Substitutions in a minibinder against a beta/gamma crystallin

The target was a beta/gamma crystallin from Betaproteobacteria, possibly a single domain of the protein. The binder was a 71-residue helical minibinder. All structures and binding effects described here were computed, and none was measured.

Target sequence: MKPHRSALLLLFVLPLEVFANGWEFDYRPAQAGFATYGNSLGDPVAASKQDTKIAFEIRGQAAREMFEAMGPDRQDSCSKASDVRFRFRDDEKIVCTRGQGGKYACYFGFDLKTGKSIGGSIC

Starting binder sequence: VSESEFPPEELRTIRSRAELVMRYVQNVGFSPESAMRYGERFARRYGFSDRQKELLLQFLAEMLEEAERAQ

Folding the sequences together gives this model.
Amino acid sequence: MKPHRSALLLLFVLPLEVFANGWEFDYRPAQAGFATYGNSLGDPVAASKQDTKIAFEIRGQAAREMFEAMGPDRQDSCSKASDVRFRFRDDEKIVCTRGQGGKYACYFGFDLKTGKSIGGSIC
Amino acid sequence: VSESEFPPEELRTIRSRAELVMRYVQNVGFSPESAMRYGERFARRYGFSDRQKELLLQFLAEMLEEAERAQ
Repeated sequence: MKPHRSALLLLFVLPLEVFANGWEFDYRPAQAGFATYGNSLGDPVAASKQDTKIAFEIRGQAAREMFEAMGPDRQDSCSKASDVRFRFRDDEKIVCTRGQGGKYACYFGFDLKTGKSIGGSIC
Repeated sequence: VSESEFPPEELRTIRSRAELVMRYVQNVGFSPESAMRYGERFARRYGFSDRQKELLLQFLAEMLEEAERAQ
């Protein structure tokens, strides 16, 4: 008597959830700094009603996850440093770095009068 | 250059910009040599005079040395 293949397959059916790796959407805390300002990051002034911008500096795991998603490495237009790895998008308006000691940082920002992405790095 | 060659308000502004640069290079993790090259490019990009650039780089070098000693 030969066993039927259908009976063996039923014994090993795993729920699809086991293969989903347990991911779920979750807002996690981040190491961040920010500044509101006017004019430019290299020559900042106090924000005003006519000129209000914000810059963010993200560090730690959030920056690492952003860096890893933004490959490949590229040479940035500002520092051209060889001891820091750069990744960026949107004409360097979103910049992530991996520096010495395995430090990760990401920089981005917005013009709050217009909602435009304008970068957050002082380059 | 000597700090006494600058008006007090200008001196304070240049020091503030050096502190801004220092924060960035530390958080990114530049080597000291790359941090100094970054400072020079920063000064050129934002229109510092040669005298202002020299003072900014002096402040940056001092800040980098102090950070190294604190390690």

The site on the target comprised a strand surface bearing Val84, Phe86, Thr97 and Tyr107, the loops around Gly42, Ser79 and Gln100, and the C-terminal Ile122 and Cys123. The binder met it with its first two helices and the loop joining them. Each trial was compared with the parent sequence, meaning the best design up to that point.

Trial 1. In this model, S34D appeared to leave the binder worse at binding the target. Ser34, in helix 2, had hydrogen-bonded to target Asp83. The variant had no reliable pose, but two neighboring carboxylates would probably repel. The parent was kept.

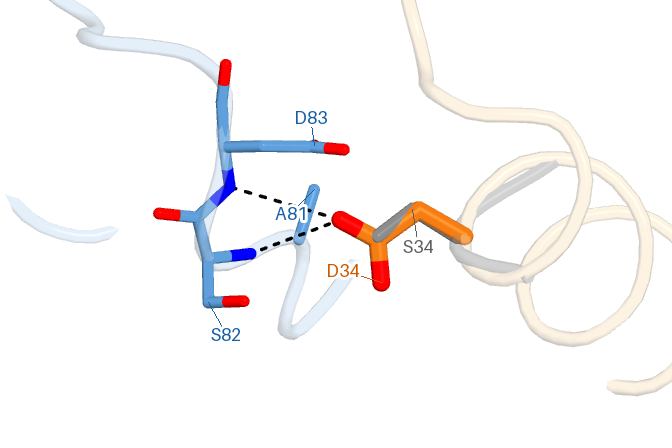
S34D near target Ser82 and Asp83, with the old side chain gray, the new one orange and target residues blue. Only one of the repeated predictions is pictured each time, with dashes for its possible hydrogen bonds; the discussion ignores those that don't recur across predictions.

Trial 2. With Q26E and V28R together in helix 1, the predicted complex was looser than the parent's, and both were dropped. The Gln26 backbone had bonded to target Lys103, while Val28 had rested against target Val84, Thr97 and Tyr107. No dependable pose emerged. Arginine may have fitted that largely nonpolar patch badly, although neither substitution was tested alone.

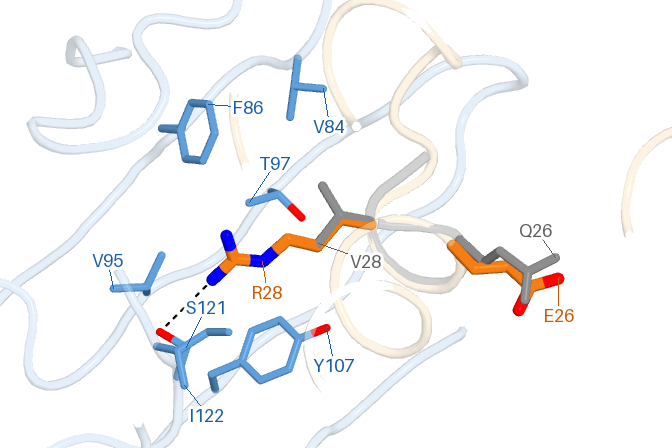
V28R and Q26E, with target Val84, Phe86, Thr97 and Tyr107.

Trial 3. The S31E variant was predicted to be less able to bind and was discarded. Ser31, in the connecting loop, had bonded to target Asp83 through both backbone and side chain. Glutamate could not be placed with confidence, but again a hydrogen-bond donor had probably given way to a repelling charge.

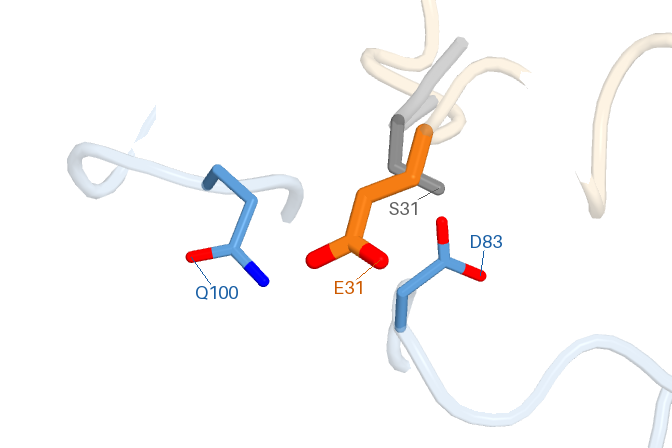
S31E near target Asp83 and Gln100.

Trial 4. With R17Q, binding was expected to be poorer, so the parent stood. Arg17, in helix 1, had formed a salt bridge with target Asp43 and a hydrogen bond to the target's Gly42 backbone. The variant's pose was uncertain, but the shorter, neutral glutamine could not have supplied that ion pair.

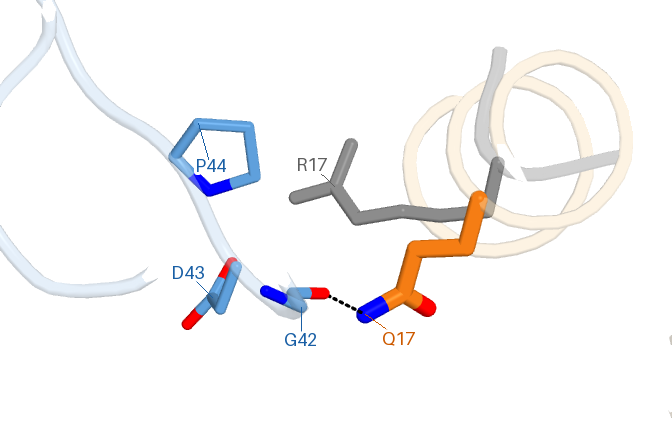
R17Q beside target Gly42, Asp43 and Pro44.

Trial 5. In the G29D variant, the modelled interaction was strengthened. Gly29, in the loop, had offered only a backbone bond to target Gln100. Aspartate hydrogen-bonded to target Ser79 and Gln100 and lay against Ser79 and Val84, so this carboxylate had partners that plausibly rewarded it. The binder also shifted, bringing its Val21 and Tyr24 onto target Cys123 while losing the bond to target Lys103. This variant became the parent.

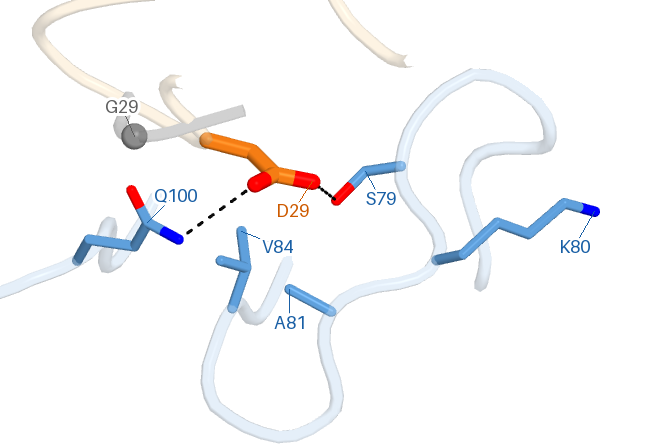
G29D with target Ser79, Val84 and Gln100, the old binder overlaid on the new pose.

Trial 6. In this model, N27V with R45E appeared to leave the binder much worse at binding, and neither was kept. Asn27, in helix 1, had hydrogen-bonded to target Glu57, and Arg45, in helix 2, to the target's Cys123 backbone. Neither new side chain could donate such a bond, though without a credible pose the cause remained uncertain.

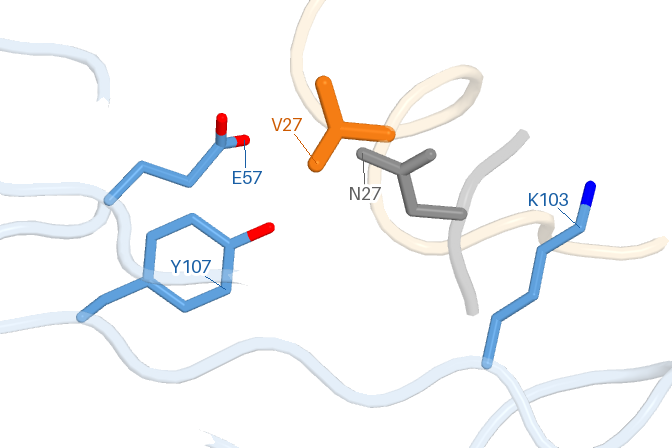
N27V near target Glu57, Lys103 and Tyr107.

Trial 7. The complex bearing L20A and Y24F, both in helix 1, was predicted to be tighter, and the pair entered the parent sequence. Ala20 touched target Ile122 as leucine had. Phe24 kept target Tyr107 and Cys123 but left Ile122. Elsewhere, binder Arg17 gained a bond to the target's Leu41 backbone, and binder Asn27 lost its bond to target Glu57. Trimming the two side chains may have seated the helix better, but their contributions could not be separated.

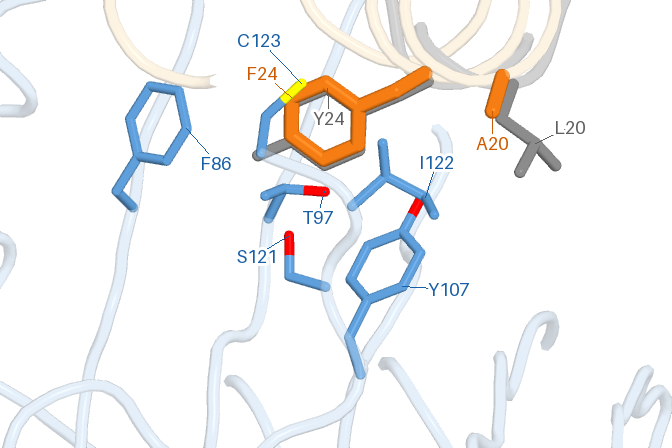
Y24F and L20A, with target Tyr107, Ile122 and Cys123.

Trial 8. The F30M variant was predicted to be far less able to bind and was rejected. Phe30 had bonded through its backbone to target Gln100, whereas methionine lay against target Val84. The pose shifted, and binder Ala20 and Val21 left target Ile122 and Cys123. The rigid ring may have helped to shape the binder's loop.

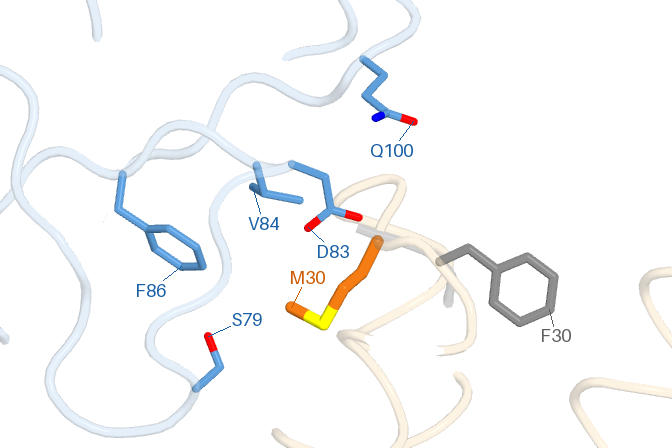
F30M near target Val84, Phe86 and Gln100.

Trial 9. With N27V alone, binding was expected to be much poorer, and it was not adopted. Asn27 had only grazed target Glu57, Arg59, Gly99 and Gln100. Valine settled against Arg59, but binder Val28 lost target Phe86, and binder Ala20 and Val21 lost their earlier partners. A branched, nonpolar residue perhaps suited neither this polar edge nor the end of the helix.

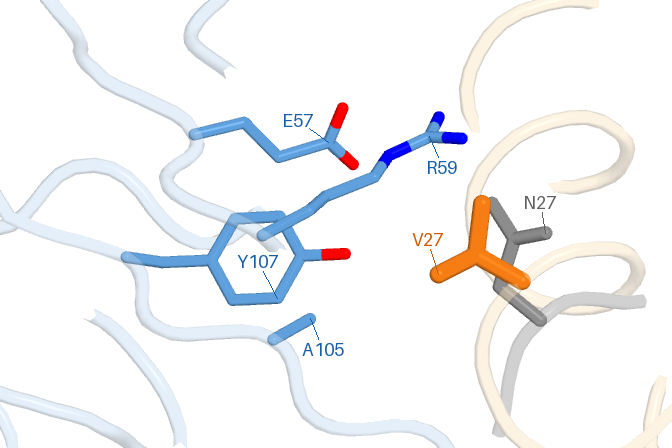
N27V beside target Glu57 and Arg59.

Trial 10. When N27V and R45E were combined on the newer parent, the modelled interaction was greatly weakened, and the pair was dropped. No trustworthy pose remained. Glutamate would forfeit Arg45's bond to the target's Cys123 backbone, but N27V alone had already fared badly, so the cost of R45E was unknown.

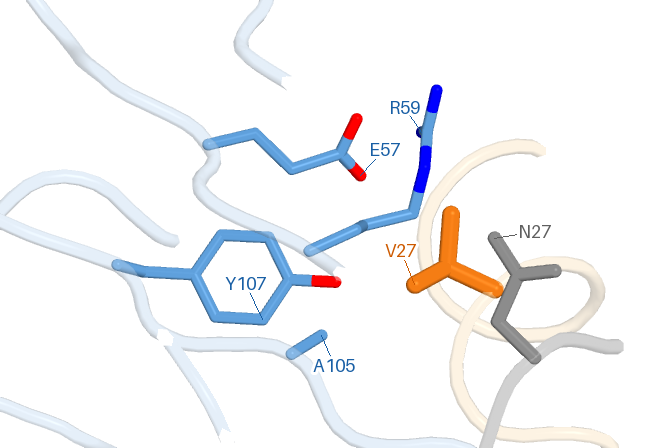
N27V with target Glu57, Arg59, Ala105 and Tyr107.

Trial 11. In this model, S16R in helix 1 appeared to leave the binder far worse at binding, and serine stayed. Neither residue touched the target consistently. Farther away, binder Val28 lost target Phe86 and Gln100, and binder Asp29 lost its bond to target Ser79. Local contacts did not explain these changes.

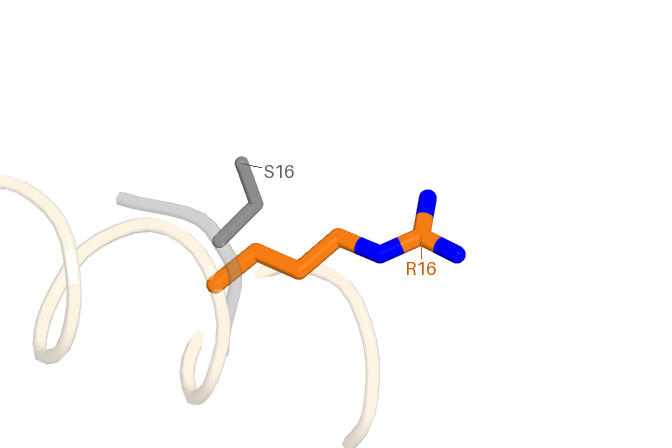
S16R, with no target residue close enough to be drawn.

Trial 12. The complex bearing L56F was predicted to be much looser, and the parent was retained. Leu56, in helix 3, had made no lasting target contact, and the variant had no reliable pose. The bulkier ring might have disturbed the binder's own packing, but the contacts offered no explanation.

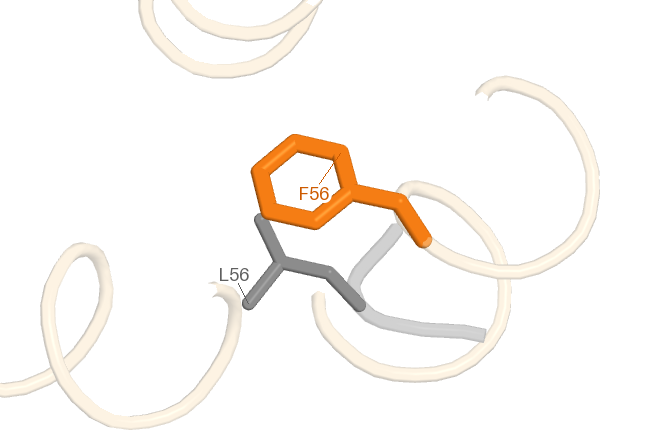
L56F, with no target residue near enough to show.

Trial 13. The V28N variant was predicted to be much less able to bind and was set aside. Val28 had packed against target Phe86 and Thr97, with a backbone bond to Gln100. Asparagine hydrogen-bonded to target Thr97 and Tyr107, but the binder shifted, and its Val21 and Phe24 left target Cys123. The new polar bonds apparently did not repay the lost nonpolar fit.

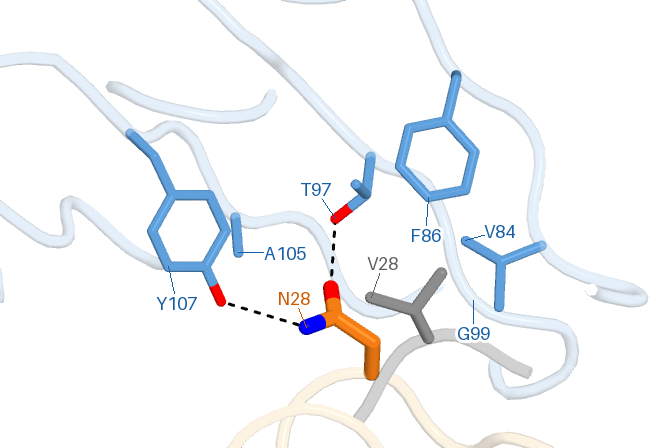
V28N among target Phe86, Thr97 and Tyr107.

Trial 14. With R37E, binding was expected to be far poorer, so arginine remained. Arg37, in helix 2, had lain along target Cys78 and Lys80. Although a nearby lysine might seem to invite glutamate, no convincing pose resulted. The long arginine chain may have mattered as a packing surface.

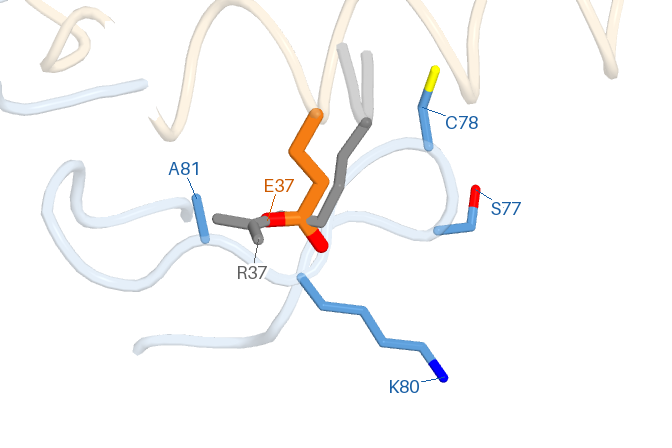
R37E near target Cys78 and Lys80.

Trial 15. In the F30S variant, the modelled interaction was greatly weakened, and the parent stood. Serine lacked Phe30's backbone bond to target Gln100 and only brushed target Ser82 and Val84. Binder Val28 and Asp29 lost their bonds to target Gln100 and Ser79, respectively. As with methionine, removing the ring seemed to unsettle the loop.

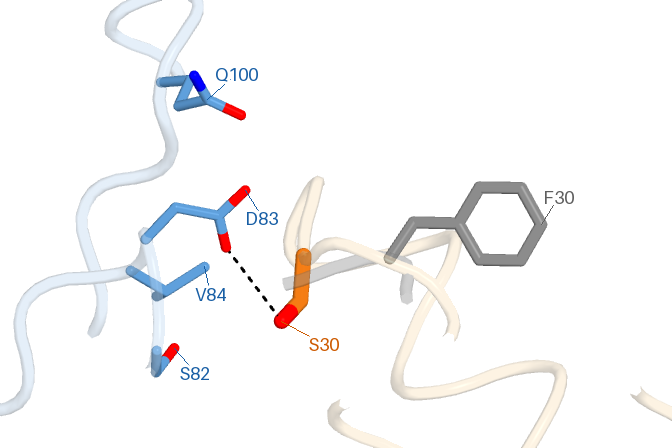
F30S near target Ser82, Val84 and Gln100.

Trial 16. In this model, F24W appeared to leave the binder better at binding the target. Tryptophan kept phenylalanine's contacts with target Tyr107 and Cys123 and also reached Thr97 and Ser121. The larger ring system probably filled the space between the target's strand surface and C-terminus more completely. This variant became the parent.

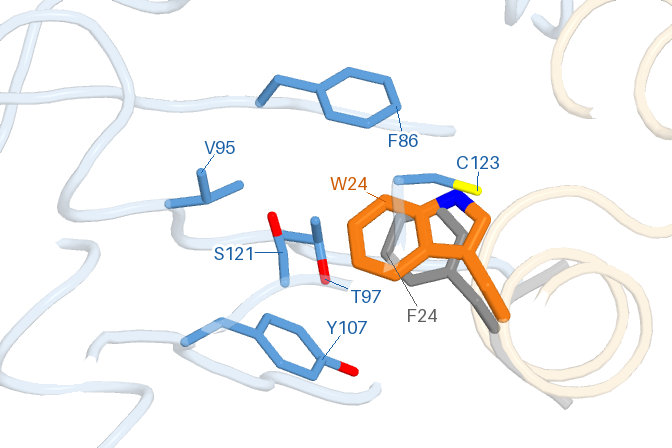
F24W among target Thr97, Tyr107, Ser121 and Cys123.

Trial 17. The complex bearing N27V and Y38V was predicted to be far looser, and both were discarded. Asn27 had touched the target only lightly, but Tyr38, in helix 2, had spanned target Asp76, Cys78, Ser79 and Cys123. The pose was too uncertain to show what either valine did.

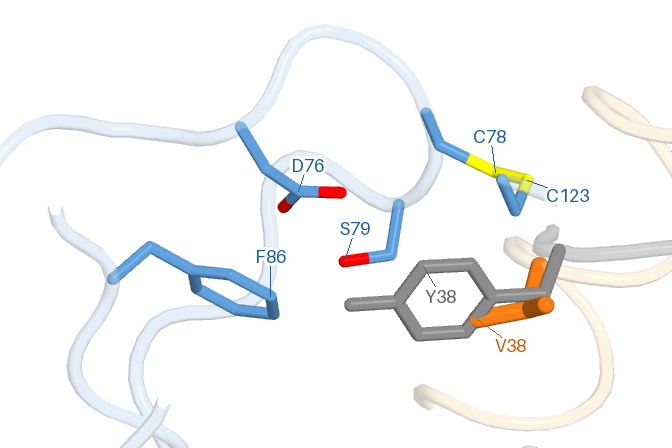
Y38V with target Asp76, Cys78, Ser79 and Cys123.

Trial 18. The Y38V variant was predicted to be much less able to bind and was not kept. Valine still touched target Cys78 and Cys123 but lost Asp76 and Ser79, probably being too short to cover that loop. The binder shifted, and even a new salt bridge from its Arg17 to target Asp43 did not compensate.

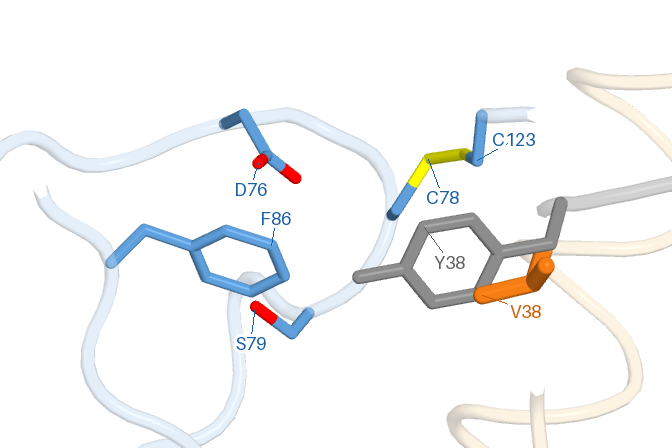
Y38V near target Asp76, Cys78, Ser79, Phe86 and Cys123.

Trial 19. With N27V and L55M, binding was expected to be much poorer, and the parent remained. Val27 lacked even asparagine's light contacts, and position 55, in helix 3, had no consistent target partner with either residue. Binder Trp24 lost target Thr97, and binder Val28 lost its bond to target Gln100. The result resembled that of N27V alone, leaving L55M's effect unresolved.

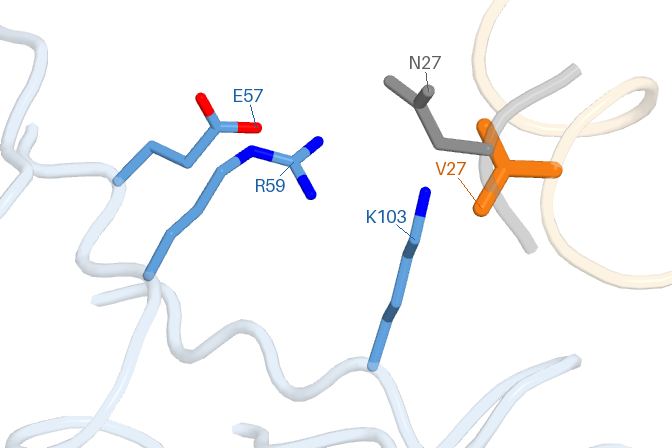
N27V near target Glu57, Arg59 and Lys103.

The best design was the parent established in trial 16, which differed from the start by L20A, Y24W and G29D. It was predicted to bind far better than the starting design, and its interface was modelled with confidence.

Final binder sequence: VSESEFPPEELRTIRSRAEAVMRWVQNVDFSPESAMRYGERFARRYGFSDRQKELLLQFLAEMLEEAERAQ

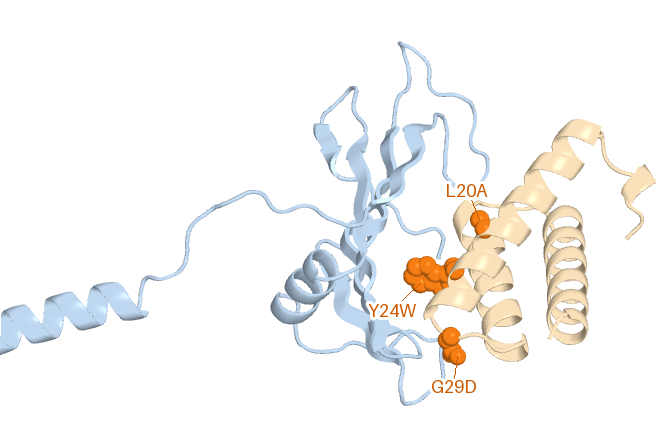
The final complex, with the target pale blue, the binder pale orange and side chains that differ from the start as orange spheres.

For this target, the predictions favored a large aromatic residue at binder position 24, against target Thr97, Tyr107, Ser121 and Cys123, and a compact nonpolar one at 28, against target Phe86 and Thr97. They favored aspartate at 29, bonded to target Ser79 and Gln100, phenylalanine at 30, and tyrosine at 38 to cover the target's Cys78 loop. Arginine was preferred at binder positions 17 and 37, and alanine at 20 was supported only as part of a pair. Binder Arg41, Phe42, Arg45 and Tyr46 completed the interface along the target's Asp76, C-terminus and Gly42 loop, but were never varied alone.

The predictions disfavored acidic residues at binder positions 31 and 34, tested while they faced target Asp83, and at 37. They also disfavored valine at 27, asparagine at 28, and loss of the rings at 30 and 38. Even positions away from the interface, such as 16 and 56, did not tolerate the bulkier residues tried.